Q: What surface does this minibinder cover on Streptomyces recombination endonuclease VII?

Target: MTEAERDTLIASQRGLCVICLDAPPVHVDHCHKTGSVRGVLCFNCNSAIGKLRDDPEVGRRAVAYLEGNSWKPTLVAPGVYQLPS

Starting binder: GSARERLKRLFAEYSAELLEKVKGIDSEDDAMDALEDMNDELSDEIDPEDRELQTMLAGMMNDLYAEVMKRFRQ

Backbone model:
């Protein structure tokens, strides 16, 4: 990606990281499967999605956890846990 | 003296060490890991409830990341 293309993408995000909408974007993020540019992220948001292994399912579980859709497992048999739905 | 001055001093010391370390790093992923480790260490040195210090660290790490990653750009 050229510097001009990067600058255009950042402008389309109003000069902000597309996830937090707060910090300056510094990292052009790509979809691992397609190679397509997803957006420009700040350091912290890029680190965060990498720690979730770029996996939307893990991300959805993290959101549910934070919202209080708590996963408090219930022991239903010796060594067997059931996650709340 | 102040918490802001202490953070600036620590960041300067850590960033000098990081910049030297990344000279020997050939992988973007390994450079990112080093930056994440540095961020974790500095985060432990500041009050997690001090929003101003957290914002200051985040901005400084963002700028350092941009500098380190210049040599990995296309």
């Amino acid at each position: 990606m050229t510097e001009a293309e990067r600058d255009t993408l950042i402008a389309s995000q109003r000069g902000l990281c597309v996830i937090c909408l707060d910090a300056p974007p510094v990292h052009v993020d790509h979809c691992h499967k397609t190679g397509s540019v997803r957006g420009v992220l700040c350091f912290n948001c890029n680190s965060a999605i990498g720690k979730l292994r770029d996996d939307p399912e893990v991300g959805r579980r993290a959101v549910a956890y934070l919202e209080g859709n708590s996963w408090k497992p219930t022991l239903v048999a010796p060594g067997v846990y059931q996650l709340p739905s | 003296g102040s918490a802001r001055e202490r953070l600036k001093r620590l960041f300067a010391e850590y960033s000098a060490e990081l910049l030297e370390k990344v000279k020997g790093i050939d992988s973007e992923d390994d450079a990112m890991d080093a930056l994440e480790d540095m961020n974790d260490e500095l985060s432990d040195e500041i009050d997690p409830e001090d929003r101003e210090l957290q914002t200051m660290l985040a901005g400084m790490m963002n700028d350092l990341y941009a500098e380190v990653m210049k040599r990995f750009r296309q």

A: Its second and third helices cover a patch around target F43, flanked by nonpolar V26 and polar H27 and S47. Structures and effects on binding here all come from computation, not experiment.

Q: How does N39L/D40Q/N62W fare in the binder?

A: Binder N39 rests on target F43, D40 grazes target K51, and N62 hydrogen-bonds to the target backbone at P24 and F43. The candidate underperforms the start in silico. No reliable pose emerges; tryptophan may be too bulky for position 62.

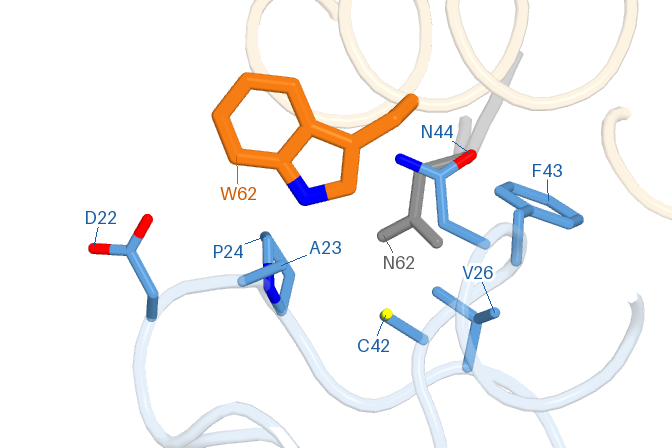
N62W near target P24, C42 and F43, with the old side chain gray, the new one orange and target residues blue. Each close-up shows one of several predicted models, with close polar atoms joined by dashes; the text follows the consensus of the predictions, so the two can differ.

Q: What about E28R/N39Y?

A: Binder E28 brushes target H27, while N39 lies against target F43. This pair also underperforms. Its placement is uncertain, so contacts cannot explain why.

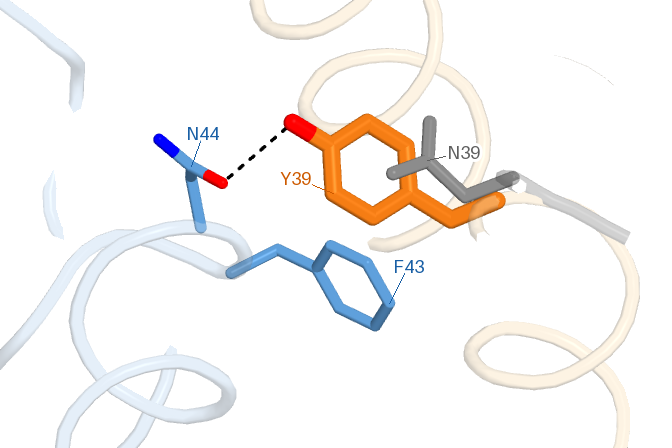
N39Y beside target F43 and N44.

Q: And M32F/N62E?

A: Binder M32 touches target F43 and S47, and N62 supplies those backbone bonds. The candidate underperforms the start, with no dependable pose. Either larger side chain might fit poorly.

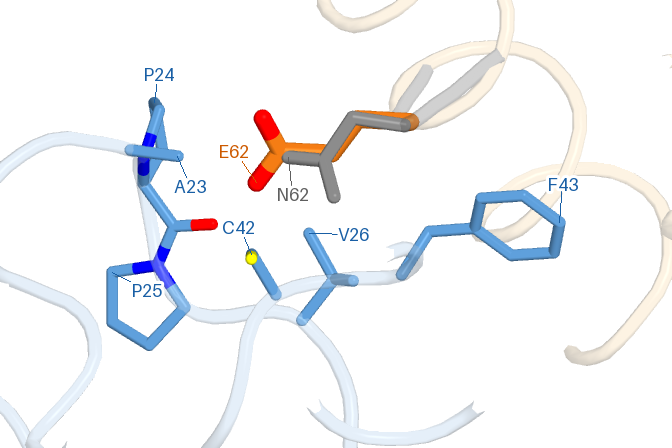
N62E overlaid on the earlier design's pose, near target P24, C42 and F43.

Q: What does E52D/N62D/Y65A do?

A: Besides N62, it replaces E52, which has no steady target contact, and Y65, which lies against target V26, H27 and F43 and hydrogen-bonds to H27. It outperforms the start in silico and is carried forward. D62 hydrogen-bonds to the backbone of target F43 and N44 and to the N44 side chain, while A65 still touches F43. A carboxylate suits backbone NH groups, and removing tyrosine may let the helix settle, but neither effect is isolated.

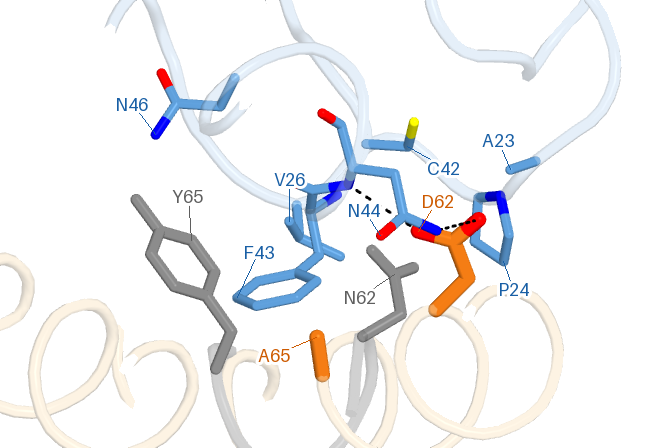
N62D/Y65A with target V26, F43 and N44.

Q: What happens on adding G1S/G59D/A66V?

A: Binder G1 has no lasting contact, G59 grazes target N44, and A66 meets target P24. This outperforms the best design so far, and all three substitutions stay. V66 may cover the target's proline more fully; S1 and D59 make no steady contact. Salt bridges also appear from binder E36 and R73 to target K51 and D7, respectively.

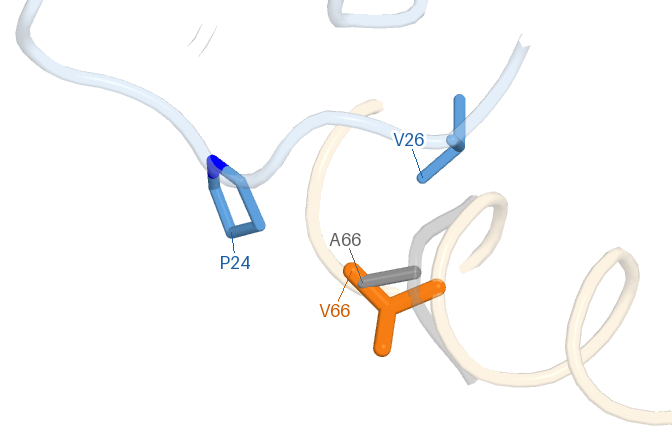
A66V near target P24 and V26.

Q: And M38A/A58Y?

A: Binder M38 lacks a steady target partner, and A58, in helix 3, has a backbone hydrogen bond with target N44. The pair outperforms by a wide margin in silico and becomes the best design so far. Y58 keeps that bond and adds packing against N44. That extra surface plausibly helps, though M38A may contribute.

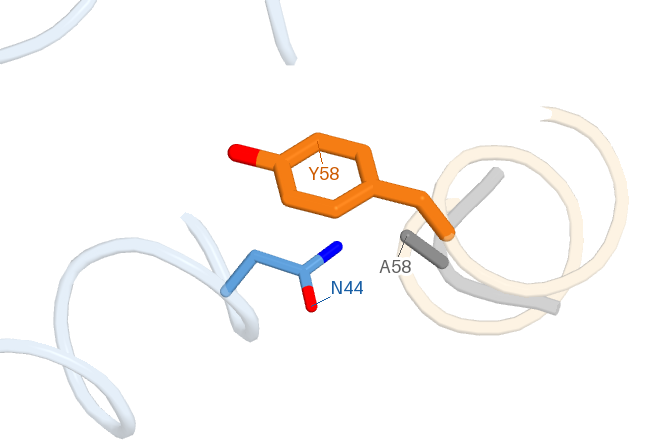
A58Y beside target N44.

Q: How does E36I/D44E/Y58A compare?

A: Binder E36 touches target F43 and hydrogen-bonds to target S47, binder D44 has no steady contact, and Y58 covers target N44. The candidate greatly underperforms. I36 retains only F43, and A58 only the backbone bond, so both losses may matter.

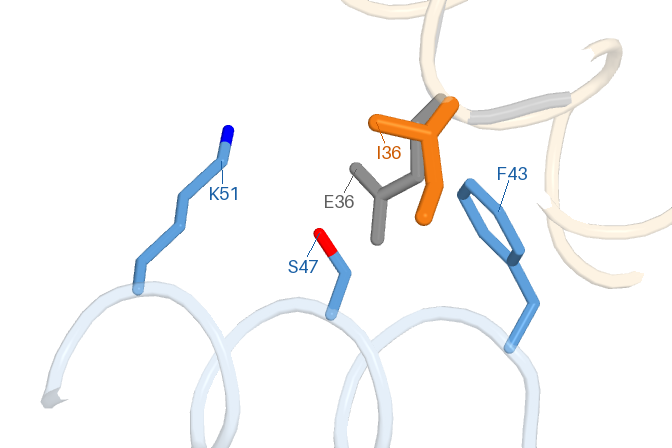
E36I with target F43, S47 and K51.

Q: What about D40S/M61R/D62E?

A: Binder D40 now forms a salt bridge with target K51, M61 lies on target F43, and D62 bonds to F43 and N44. In silico, this underperforms badly. E62 keeps the hydrogen bonds and R61 adds one to N44, but the salt bridge goes. That loss, a charge beside the phenyl ring, or glutamate's extra length could be responsible.

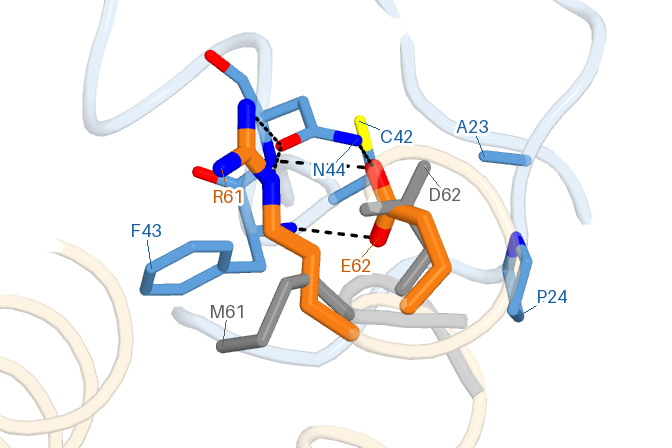
M61R/D62E near target C42, F43 and N44.

Q: And Y58W/F72Y?

A: Binder Y58 sits against target N44, and F72 just reaches target E3. The candidate underperforms the best design so far. W58 makes the same contacts as tyrosine and Y72 skims target R6, leaving no clear explanation.

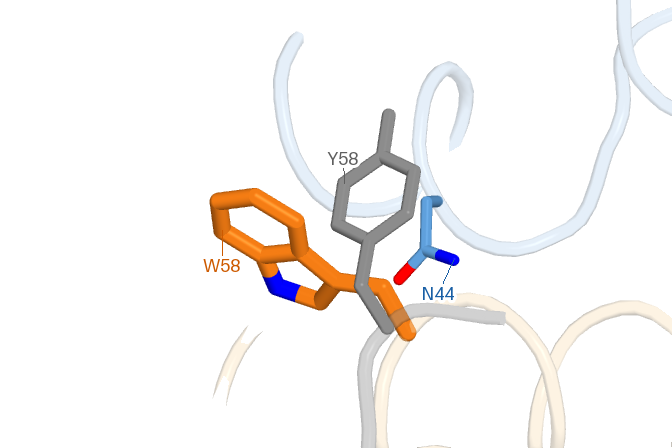
Y58W beside target N44.

Q: What comes of E28R/N39S/Y58Q?

A: Binder E28 brushes target H27, while N39 and Y58 meet target F43 and N44, respectively. It underperforms by a large margin. S39 and Q58 keep those partners, perhaps covering them less well. R28 pairs with target E3 but approaches positively charged target R6, and binder R73 loses its bridge to E3.

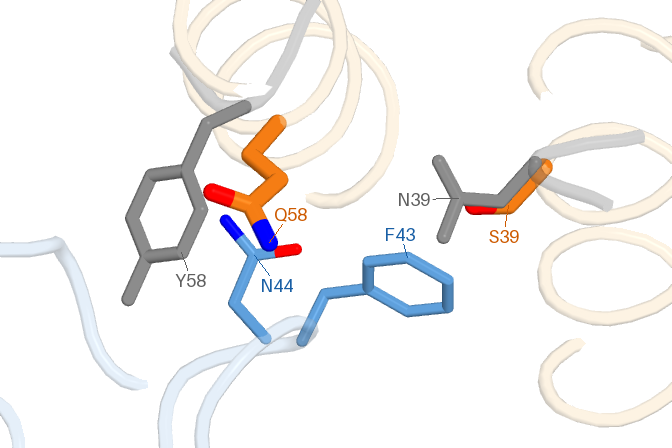
N39S/Y58Q with target F43 and N44.

Q: How about M32Q/N39T/D62H?

A: Binder M32 now spans target V26, H27, F43 and N46, N39 touches F43, and D62 bonds to target F43 and N44. This strongly underperforms in silico. No trustworthy pose emerges; histidine may not reproduce aspartate's bonding, but the blame cannot be divided.

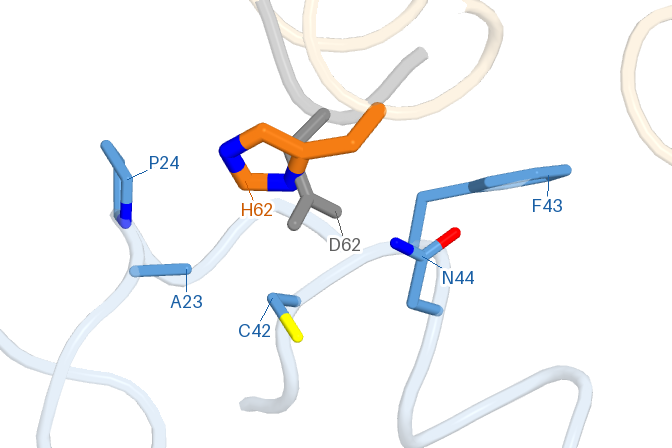
D62H near target C42, F43 and N44.

Q: And M32Q/M61I/F72K?

A: Both binder methionines lie against target F43, and F72 grazes target E3. The candidate underperforms. Q32 and I61 still touch F43, but Q32 loses target V26, H27 and N46, and K72 has no steady partner. Nonpolar methionine probably fills this patch better than glutamine.

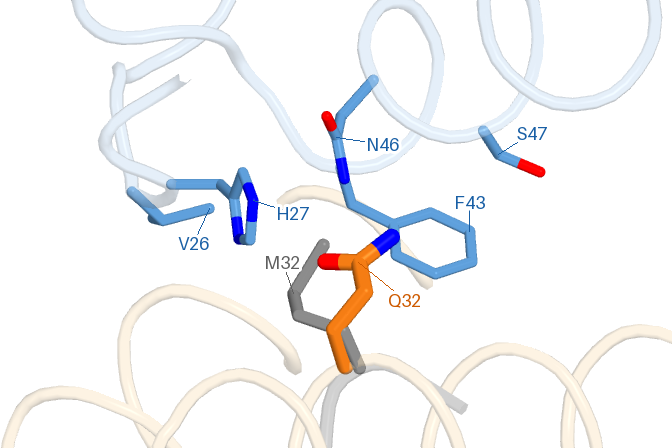
M32Q among target V26, H27, F43 and N46.

Q: What does E36I/Y58A/D62N give?

A: Binder E36 bonds to target S47, while Y58 and D62 both engage target N44. The combination underperforms heavily. N62 preserves the hydrogen bonds, but the S47 bond and tyrosine packing vanish. E36I/Y58A accompanies a large drop with D62 intact too, so the missing charge at 62 need not be the cause.

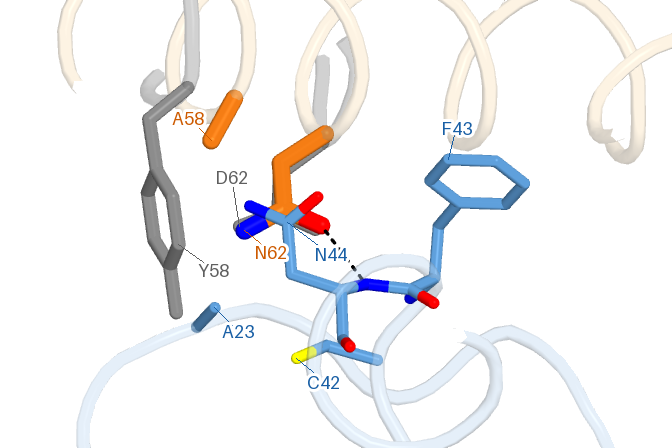
Y58A/D62N with target C42, F43 and N44.

Q: What about D62G/F72V?

A: Besides hydrogen-bonding, binder D62 nestles against target A23, C42 and N44; F72 skims target E3. In silico, the pair underperforms. G62 scarcely reaches N44 and V72 has no lasting contact. The lost bonds probably matter, and glycine may also loosen the helix.

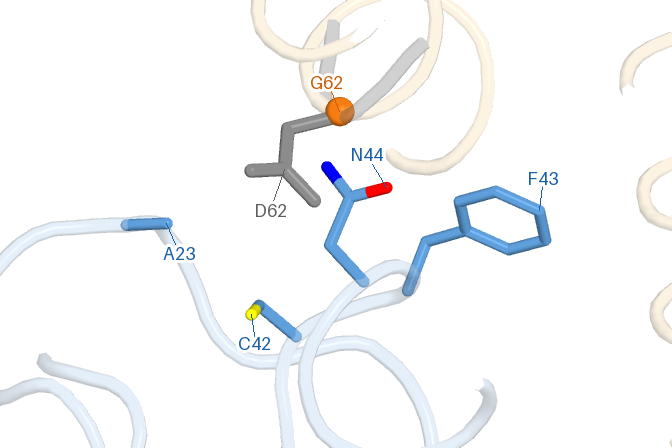
D62G near target A23, C42, F43 and N44.

Q: And Y58S/D62F?

A: Both original residues hold target N44. The candidate greatly underperforms the best design so far. It has no reliable placement, possibly because phenylalanine's ring cannot replace aspartate's hydrogen bonds and serine offers little packing surface.

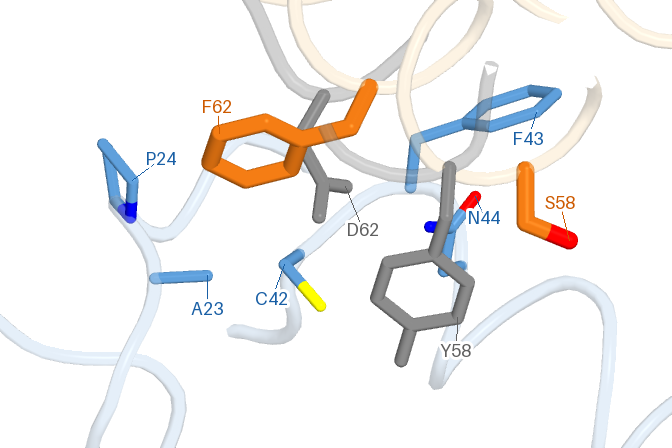
Y58S/D62F with target C42, F43 and N44.

Q: How does E36P/Y58F/F72H do?

A: Binder E36 meets target F43 and S47, Y58 covers target N44, and F72 brushes target E3. This underperforms sharply in silico. F58 keeps tyrosine's contacts and H72 has no steady ones, while P36 hardly touches F43 and binder M32 and N39 lose it. Proline may distort helix 2, which carries all three.

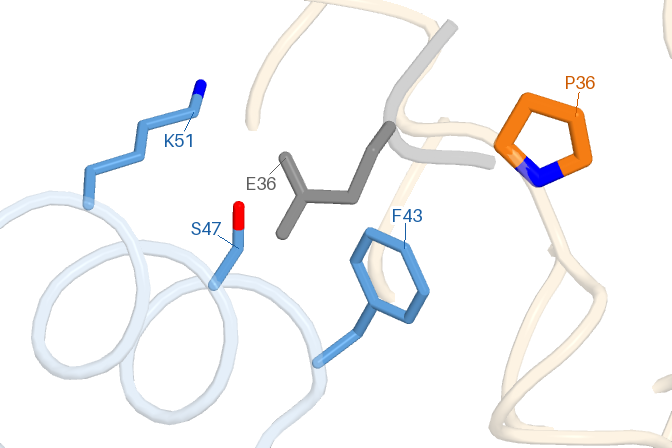
E36P near target F43, S47 and K51.

Q: Which design is best overall?

A: The one carrying G1S/M38A/E52D/A58Y/G59D/N62D/Y65A/A66V, which far outperforms the start in silico and has a confidently predicted interface.

Final binder: SSARERLKRLFAEYSAELLEKVKGIDSEDDAMDALEDANDELSDEIDPEDRDLQTMLYDMMDDLAVEVMKRFRQ

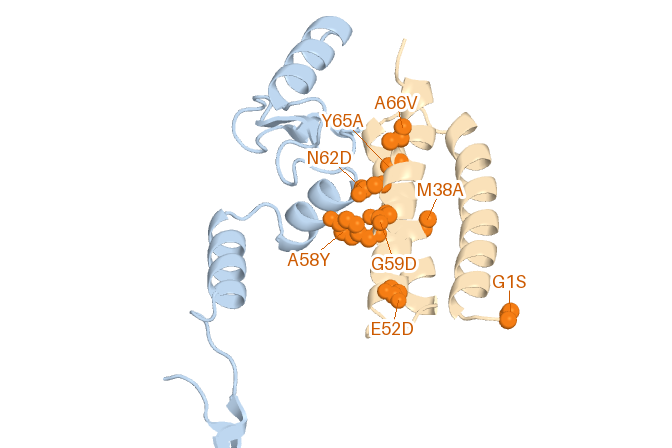
The final complex, with the target pale blue, the binder pale orange and side chains that differ from the start as orange spheres.

Q: What does this target want from a binder?

A: The predictions favor surrounding target F43 with binder M32, L35, E36, N39, M61 and a small A65, with nonpolar V66 and M69 covering target P24 and V26. At target N44, they favor a short hydrogen-bond acceptor at 62, aspartate in the best design, and tyrosine packing from 58. Around the edge, binder E36 bonds to target S47, while D40 and R73 pair with target K51 and E3.

They disfavor rings or glycine at 62, small side chains at 58, glutamine at 32 and proline within helix 2. Because the substitutions come in groups, each single-position preference remains an inference.